# A nanobody against a Flavobacteriales beta-barrel protein

Our target was an outer membrane protein beta-barrel domain-containing protein from Flavobacteriales.

Target sequence: MKKRIIKTFCLCLLSLGISAQNKFKIALDAGYTYSVLNGNLSNQIDSKYSGRYGFGVNLAGEYMVWKTLFVTTGVSFLQKNYKYKRTGTHSGWYSDYTNNFLSFPLMVGGYILNNPHESKGVWIRIAGGMYSEYWLSRKFDGQYPVFGELQPNNTFPYVEVSDTYDFKKNENQLNRFGYGLQGQVQLGYSFKKFDVYGAYNYQYGLSDINLTNKDKAMKEALCSYMISVGVFYKFD

Starting nanobody sequence: QVQLQESGGGLVQPGGSLRLSCAASGSVYFIIMWGWYRQPPGKQREWVATILRDGETKYADSVKGRFAISRDNAKNTVYLQMNDLKPEDTAVYYCNALAPKGPSWGQGTQVTVSS

Backbone model:
């Protein structure tokens, strides 16, 4: 089923490119992400969210709508990793979260230097809009104190724990569906049939990852940037 | 958040048995380990037993061989089977659950071993 859906999606994009009067392109890029959970920890003792790196891949289509303006959409695989940690005397207490998402951006934008559909050479584009996402998987790796085993130096030993979140068994805890705002800047070079480019994307989450949170001030949402390199192929 | 509710306390004769229960609700998937603690009259709270996420158990020396901690994941409930009870086991027993951000405690259940 998954392979058939991907093949069907790719065929639909190719069909649109072939039949359209306006210029169209398909792009593929990959790179690293850096993410942090944006949340209120005021009710937690000596606590901090820290950012973590991950990897991502973007498959996108661009449709030129008027002069240098375009609409872009696609599908991305993004790791949005973050850490929770204690500060102070319990600095060995932490949780590393590894999260995999499918992301579906919808943005509008424009080429602000050159148009790669019309000329060779350096180009720059910007875009902004929204994304939606689906939480594929979540894993944590962490260290936690065993309070019953006080050590001679008046500290507790730590136990390492790893596990994977089961969304089917825990339907009421974490929100598989999310959304937010996205911004993009790309710098590229246009050749005859294809371009190469670097990209910066920023996703600012607006949805709460927690289904159980009723307090708006305690909302937790992911913020991520991605730096990537890629290629695109232009359809005439 | 995790909410914990203990039950099963009461009055028992020396040598008797009790089974304490601790039911968890809320964000229970995130629990890393469970524990039982007790506070004897006029004394500080002390550790009794722990069960880790992988099922490994640990006990205080004073209760080894007499108490058994166990877990029912389907019910999100942890038990403390207390056998061969002694007057010094008299205390308020507290359930504890540790999640990544910190512990949650129950309100406690009284166990009295009448000499």
């Amino acid at each position: 089923m998954k392979k058939r859906i991907i093949k069907t999606f790719c065929l639909c994009l190719l069909s649109l490119g072939i039949s359209a009067q306006n210029k169209f392109k398909i792009a593929l890029d990959a790179g690293y992400t850096y993410s942090v959970l944006n949340g209120n920890l005021s009710n937690q003792i000596d606590s901090k969210y820290s950012g973590r790196y991950g990897f991502g891949v973007n498959l996108a289509g661009e449709y030129m709508v008027w002069k240098t303006l375009f609409v872009t959409t696609g599908v991305s695989f993004l790791q949005k990793n973050y850490k929770y940690k204690r500060t102070g005397t319990h600095s060995g207490w932490y949780s590393d979260y590894t999260n995999n998402f499918l992301s579906f951006p919808l943005m509008v934008g424009g080429y602000i230097l050159n148009n790669p559909h019309e000329s060779k050479g350096v180009w720059i584009r910007i875009a902004g809009g929204m994304y939606s996402e689906y939480w594929l998987s979540r894993k944590f790796d962490g260290q936690y104190p065993v309070f019953g085993e006080l050590q001679p130096n008046n500290t507790f030993p730590y136990v390492e724990v790893s596990d994977t979140y089961d969304f089917k068994k825990n339907e009421n805890q974490l929100n598989r569906f999310g959304y937010g705002l996205q911004g993009q800047v790309q710098l590229g070079y246009s050749f005859k049939k294809f371009d190469v480019y670097g990209a910066y994307n920023y996703q600012y989450g607006l949805s709460d990852i927690n289904l159980t949170n009723k307090d708006k001030a305690m909302k937790e949402a992911l913020c991520s940037y991605m730096i990537s390199v890629g290629v695109f192929y232009k359809f005439d | 958040q995790v909410q914990l509710q203990e039950s099963g306390g009461g009055l028992v004769q020396p040598g008797g048995s009790l089974r304490l229960s601790c039911a968890a609700s809320g964000s229970v998937y995130f629990i890393i380990m469970w524990g039982w603690y007790r506070q004897p009259p006029g004394k500080q709270r002390e550790w009794v037993a722990t069960i880790l996420r992988d099922g490994e158990t640990k006990y205080a020396d004073s209760v080894k061989g007499r108490f058994a901690i166990s877990r029912d994941n389907a019910k999100n409930t942890v038990y403390l089977q207390m056998n061969d009870l002694k007057p010094e086991d008299t205390a308020v027993y507290y359930c504890n659950a540790l999640a990544p951000k910190g512990p949650s405690w129950g309100q406690g259940t009284q166990v009295t071993v009448s000499s």

Every structure and every shift in binding here was computed, not measured.

## CDR1 and CDR2 near the target's Asp163 and Gln173

The first candidate changed the binder's Ser27 to Asp, Tyr29 to Ser and Arg53 to Leu, numbering each chain sequentially. It was predicted to bind more loosely. Asp27 only grazed the target's Gln173, though Ser29 now hydrogen-bonded there. Position 29 lost its hold on the target's Thr164 and Tyr165, and uncharged Leu53 could not keep the salt bridge to the target's Asp163. The starting nanobody remained our working design.

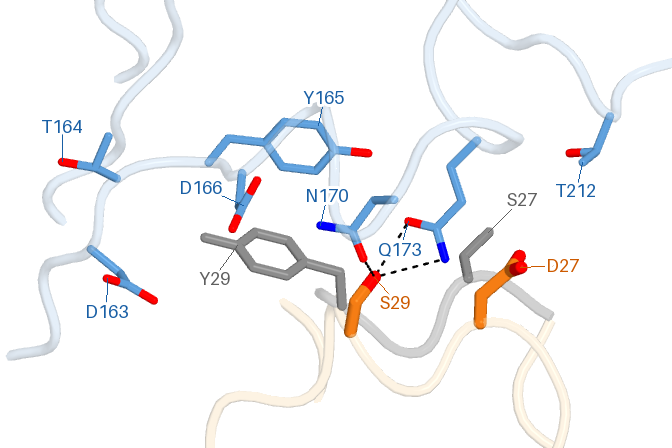
Here are Tyr29 to Ser and Ser27 to Asp, old side chains gray and new ones orange, with target residues including Tyr165 and Gln173 in blue. Here and below, any dashes link polar atoms that lie close in one sampled model; the text goes by what most predictions agree on, which may be fewer bonds.

Introduced together, Ser27 to Gln and Arg53 to Asn were a predicted setback for binding. Gln27 hydrogen-bonded to the target's Thr212 instead of Gln173, and Asn53 offered the target's Asp163 a hydrogen bond in place of a salt bridge. Nearby packing also shifted, and neither swap could be singled out.

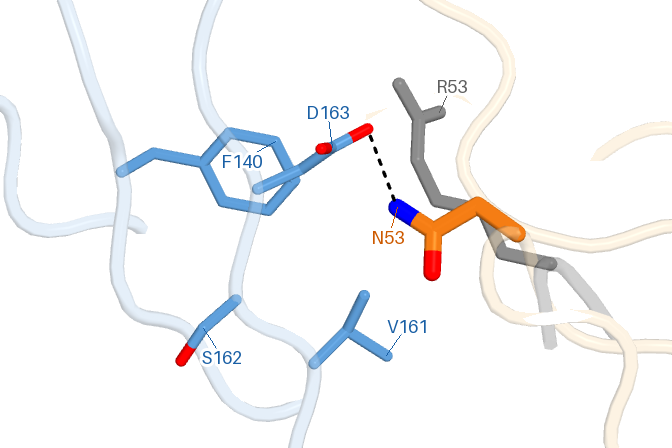
Arg53 to Asn is shown beside the target's Phe140, Val161 and Asp163.

## CDR3 near the target's Tyr49 and Tyr84

The modelling suggested that Gly26 to Ser, Ile32 to Val and Lys101 to Gln greatly hindered recognition. Val32 kept isoleucine's partners, but binder positions 26 and 27 lost their hydrogen bonds to the target's Gln173. In CDR3, Gln101 still bonded to the target's Tyr49 and Tyr84, while lacking the charge to pair with its Glu220.

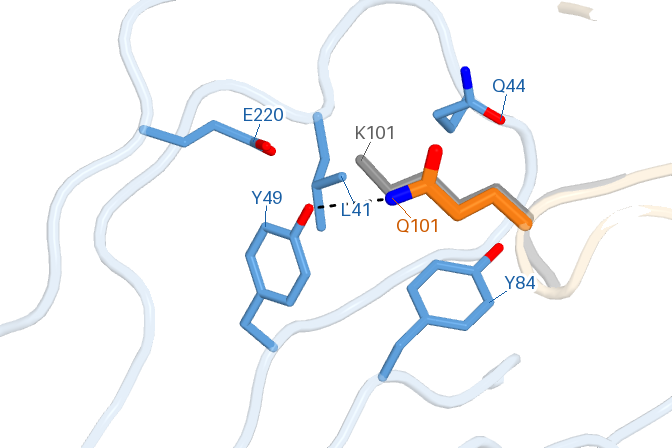
Lys101 to Gln appears with the target's Tyr49, Tyr84 and Glu220.

Placed alone in the working design, Lys101 to Arg seemed unfavorable to predicted binding. Arginine kept the salt bridge to the target's Glu220 and the hydrogen bond to its Tyr49, but lost packing against its Gln44 and backbone hydrogen bonds to its Tyr84 and Arg86. Apparently, positive charge alone did not reproduce lysine's fit.

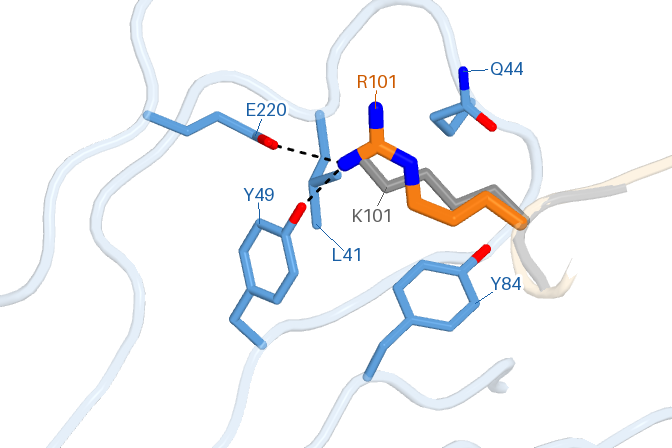
This is Lys101 to Arg among the target's Gln44, Tyr49, Tyr84 and Glu220.

When Lys101 to Leu with Gly102 to Val faced the working design, the working design had a large predicted advantage. Leucine cannot make lysine's polar side-chain contacts, and valine restricts a loop more than glycine does. However, the binder could not be placed reliably, so those explanations remained guesses.

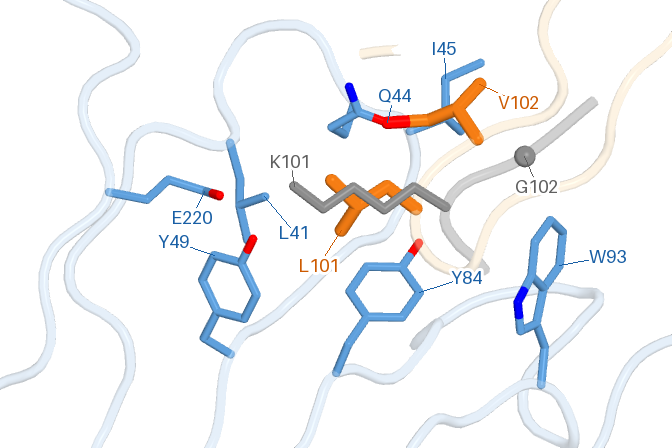
Lys101 to Leu and Gly102 to Val are drawn with the target's Gln44, Tyr84 and Trp93.

For the modelled complex, Phe30 to Lys, Leu98 to Tyr and Lys101 to Asn sharply reduced affinity. Phe30 had rested against the target's Tyr165, Gln173 and Leu174, and Leu98 against its Trp93 and Phe147. Changing three contact points together may have been too disruptive, but the new arrangement was too uncertain to interpret.

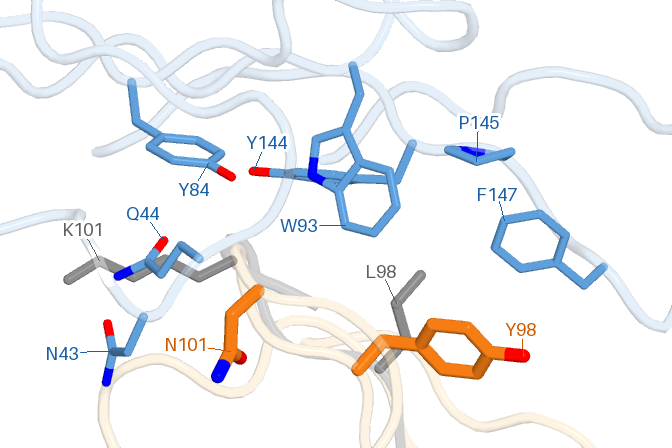
Lys101 to Asn and Leu98 to Tyr appear with the target's Tyr84, Trp93 and Phe147.

## CDR1 along the target's Phe140 and Tyr165

With Gly26 to Asp, Tyr29 to Phe and Arg53 to Asp, the nanobody was predicted to bind far more loosely. Again, no dependable placement emerged. On chemical grounds, phenylalanine lacks tyrosine's hydrogen-bonding hydroxyl, and Asp53 might have repelled arginine's former partner, the target's Asp163.

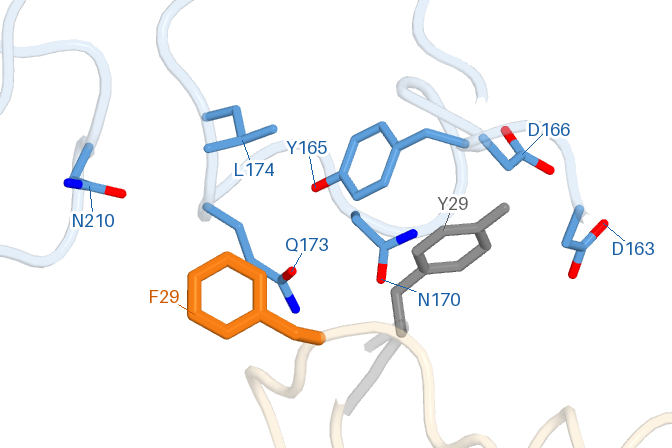
Tyr29 to Phe is shown with the target's Asp163, Tyr165 and Asn170.

Brought into the binder, Val28 to His and Gly102 to Leu set predicted binding back. His28 made a backbone hydrogen bond to the target's Gln173, and Leu102 leaned on the target's Gln44, whereas both old residues had made little contact. Meanwhile, the binder's Ser27 lost its hydrogen bond and Tyr29 lost contacts with the target's Thr164 and Tyr165, perhaps outweighing those gains.

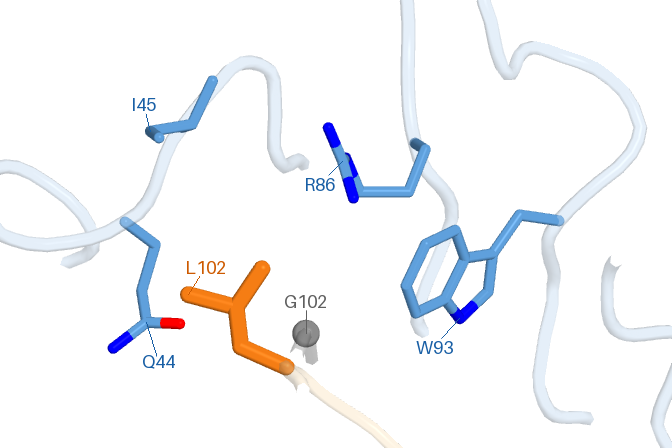
Here is Gly102 to Leu near the target's Gln44, Arg86 and Trp93.

Our predictions suggested that Ile32 to Leu, by itself, hindered recognition. Both isomers nestled against the target's Phe140, Tyr144 and Val161, so the contacts did not explain the difference. Possibly this hydrophobic patch suited isoleucine's branching better.

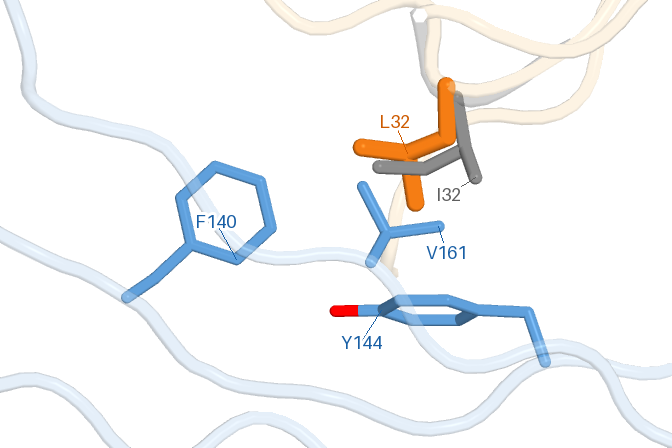
Ile32 to Leu faces the target's Phe140, Tyr144 and Val161.

## CDR3 and the target's strands

Placed in the working design, Ala99 to Leu appeared favorable to computed binding. This CDR3 position only brushed the target's Trp93 before and after, and the binder's Ser27 lost its hydrogen bond to the target's Gln173. The contacts offered no explanation, though leucine may have steadied the loop. Leu99 was carried forward.

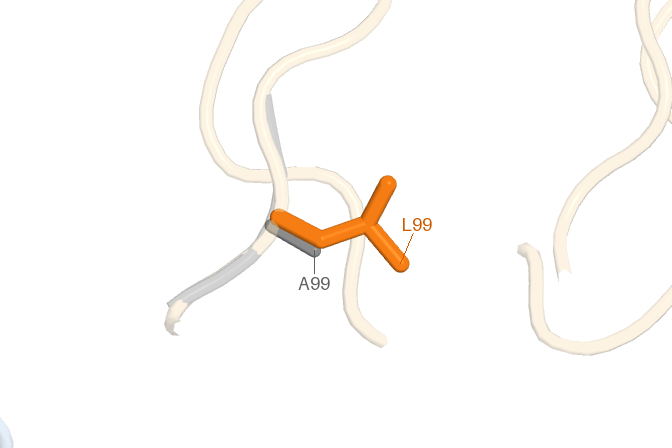
Ala99 to Leu is shown with no target residue near enough to draw.

Comparing Lys101 to Glu with this new working design, the predicted advantage went to the working design. Glutamate hydrogen-bonded to the target's Tyr49 and Tyr97, but put a negative charge near its Glu220, where lysine had formed a salt bridge. Trading attraction for repulsion plausibly hurt in this setting.

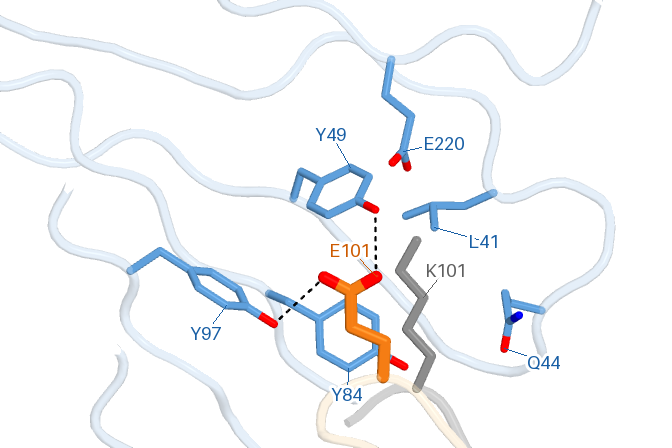
Lys101 to Glu sits among the target's Tyr49, Tyr84, Tyr97 and Glu220.

In the complex, Phe30 to Tyr, Arg53 to Tyr and Lys101 to Ser were roughly neutral for predicted affinity. The ring at position 30 moved onto the target's Phe140, Val161 and Asp163, while Tyr53 kept only that valine as a partner and Ser101 made little contact. Both salt bridges disappeared, but new hydrogen bonds from the binder's Ser27, Val28 and Thr50 may have compensated. This candidate was not kept.

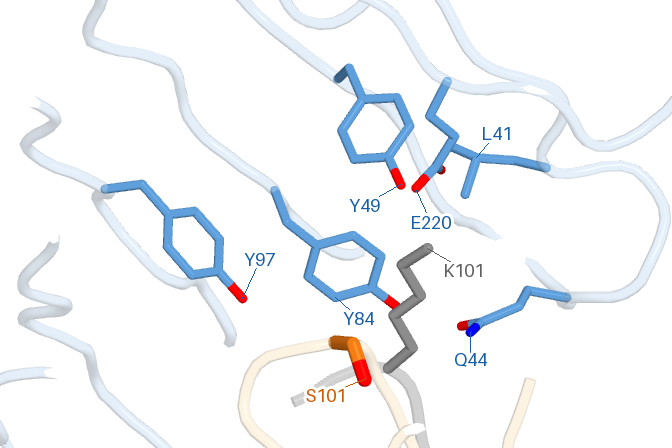
Lys101 to Ser appears with the target's Gln44, Tyr84 and Tyr97.

As for Ile32 to Tyr in CDR1, that candidate was expected to bind much more loosely. Tyrosine stayed against the target's Tyr144 and hydrogen-bonded to the backbone of its Pro145, but left its Phe140 and Val161, as did the binder's Arg53. The larger, more polar side chain probably fitted this hydrophobic patch poorly.

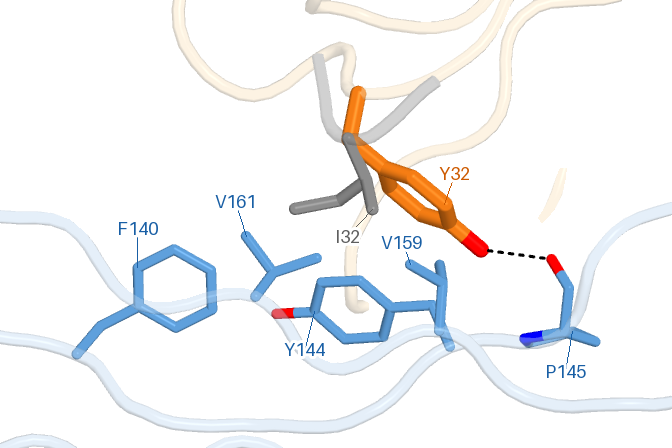
Ile32 to Tyr is drawn beside the target's Phe140, Tyr144, Pro145 and Val161.

Introduced together, Arg53 to Tyr, Lys101 to Glu and Pro103 to Leu improved predicted binding. Where proline had made no lasting contact, Leu103 lay against the target's Trp93 and Phe147 and formed a backbone hydrogen bond to its Gln44. Glu101 bonded to the target's Tyr97, and Tyr53 rested on the target's Val161, with both salt bridges gone. Since Glu101 alone had been a setback, its companions presumably offset or altered its effect. All three joined the working design.

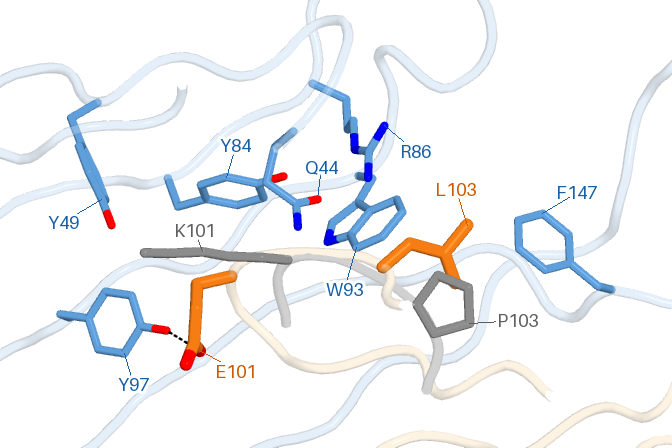
Lys101 to Glu and Pro103 to Leu appear with the target's Gln44, Trp93, Tyr97 and Phe147.

## The target's aromatic surfaces

The calculations suggested that Phe30 to Ser with Leu98 to Phe greatly hindered recognition. Phe30 had by now covered the target's Phe140, Val161 and Asp163, and the small serine reached only the first. Phe98 retained leucine's partners, including the target's Trp93 and Phe147. Losing the CDR1 ring was a plausible cause, though a poorer fit at position 98 could not be excluded.

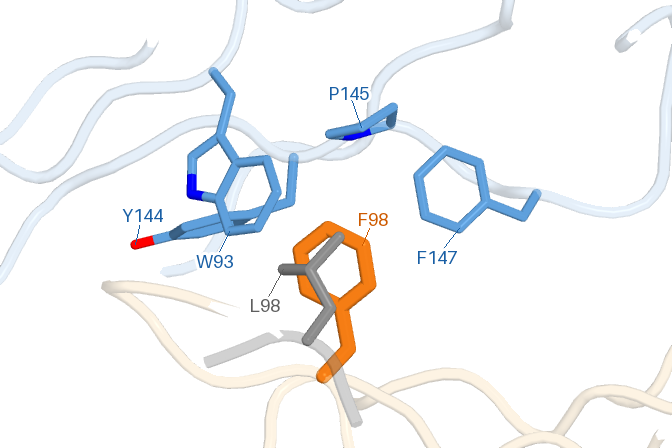
Leu98 to Phe faces the target's Trp93, Tyr144, Pro145 and Phe147.

In the working design, Tyr29 to Trp with Gly102 to Glu seemed favorable to modelled binding. Tryptophan gave up a hydrogen bond to the target's Asp163, but its broader ring reached the target's Tyr97 as well as Phe140 and Tyr165. Glu102, like glycine, hardly met the target. Next door, Glu101 gained hydrogen bonds to the target's Tyr49 and Tyr84, while Leu103 let go of the target's Gln44 and Trp93. Either swap could have helped, and both were kept.

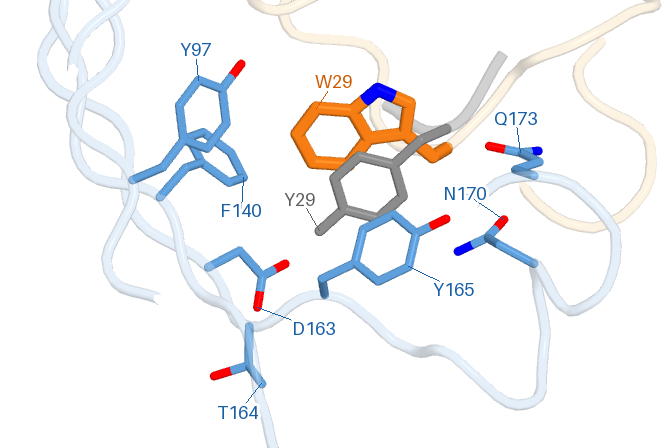
Tyr29 to Trp is shown among the target's Tyr97, Phe140, Asp163 and Tyr165.

## The interface as a whole

The best design carried Tyr29 to Trp, Arg53 to Tyr, Ala99 to Leu, Lys101 to Glu, Gly102 to Glu and Pro103 to Leu. It was predicted to bind far better than the start, with a confidently modelled interface.

Final sequence: QVQLQESGGGLVQPGGSLRLSCAASGSVWFIIMWGWYRQPPGKQREWVATILYDGETKYADSVKGRFAISRDNAKNTVYLQMNDLKPEDTAVYYCNALLPEELSWGQGTQVTVSS

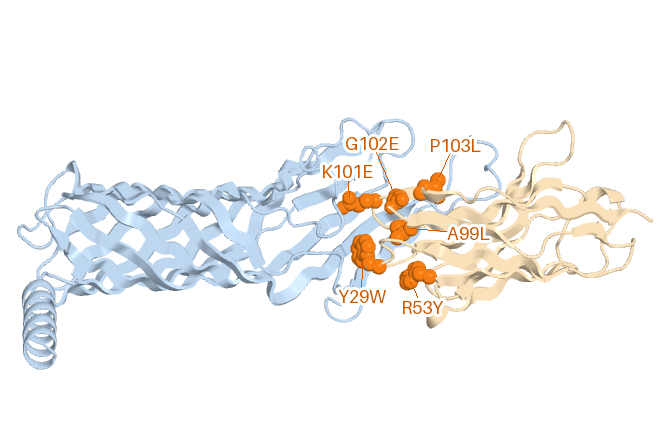
The whole final complex shows the target in pale blue and the binder in pale orange, with changed side chains as orange spheres.

So what did this target want? The predictions favored hydrophobic side chains on its aromatic surfaces. In CDR1, that meant large rings at binder positions 29 and 30 around the target's Phe140, and isoleucine at 32 against the target's Phe140, Tyr144 and Val161. The binder's Met33, Leu98 and Leu103 gathered around the target's Phe147, while the binder's Pro100 added packing and backbone hydrogen bonds. Leucine at 99 was favored despite scarcely touching the target.

Salt bridges proved dispensable in the right company. The best design placed tyrosine at 53 against the target's Val161, and a hydrogen-bonding glutamate at 101 among the target's Tyr49, Tyr84 and Tyr97. The predictions argued against putting glutamate or arginine at 101 alone, against leucine and especially tyrosine at 32, and, less certainly because other swaps came along, against removing the ring at 30.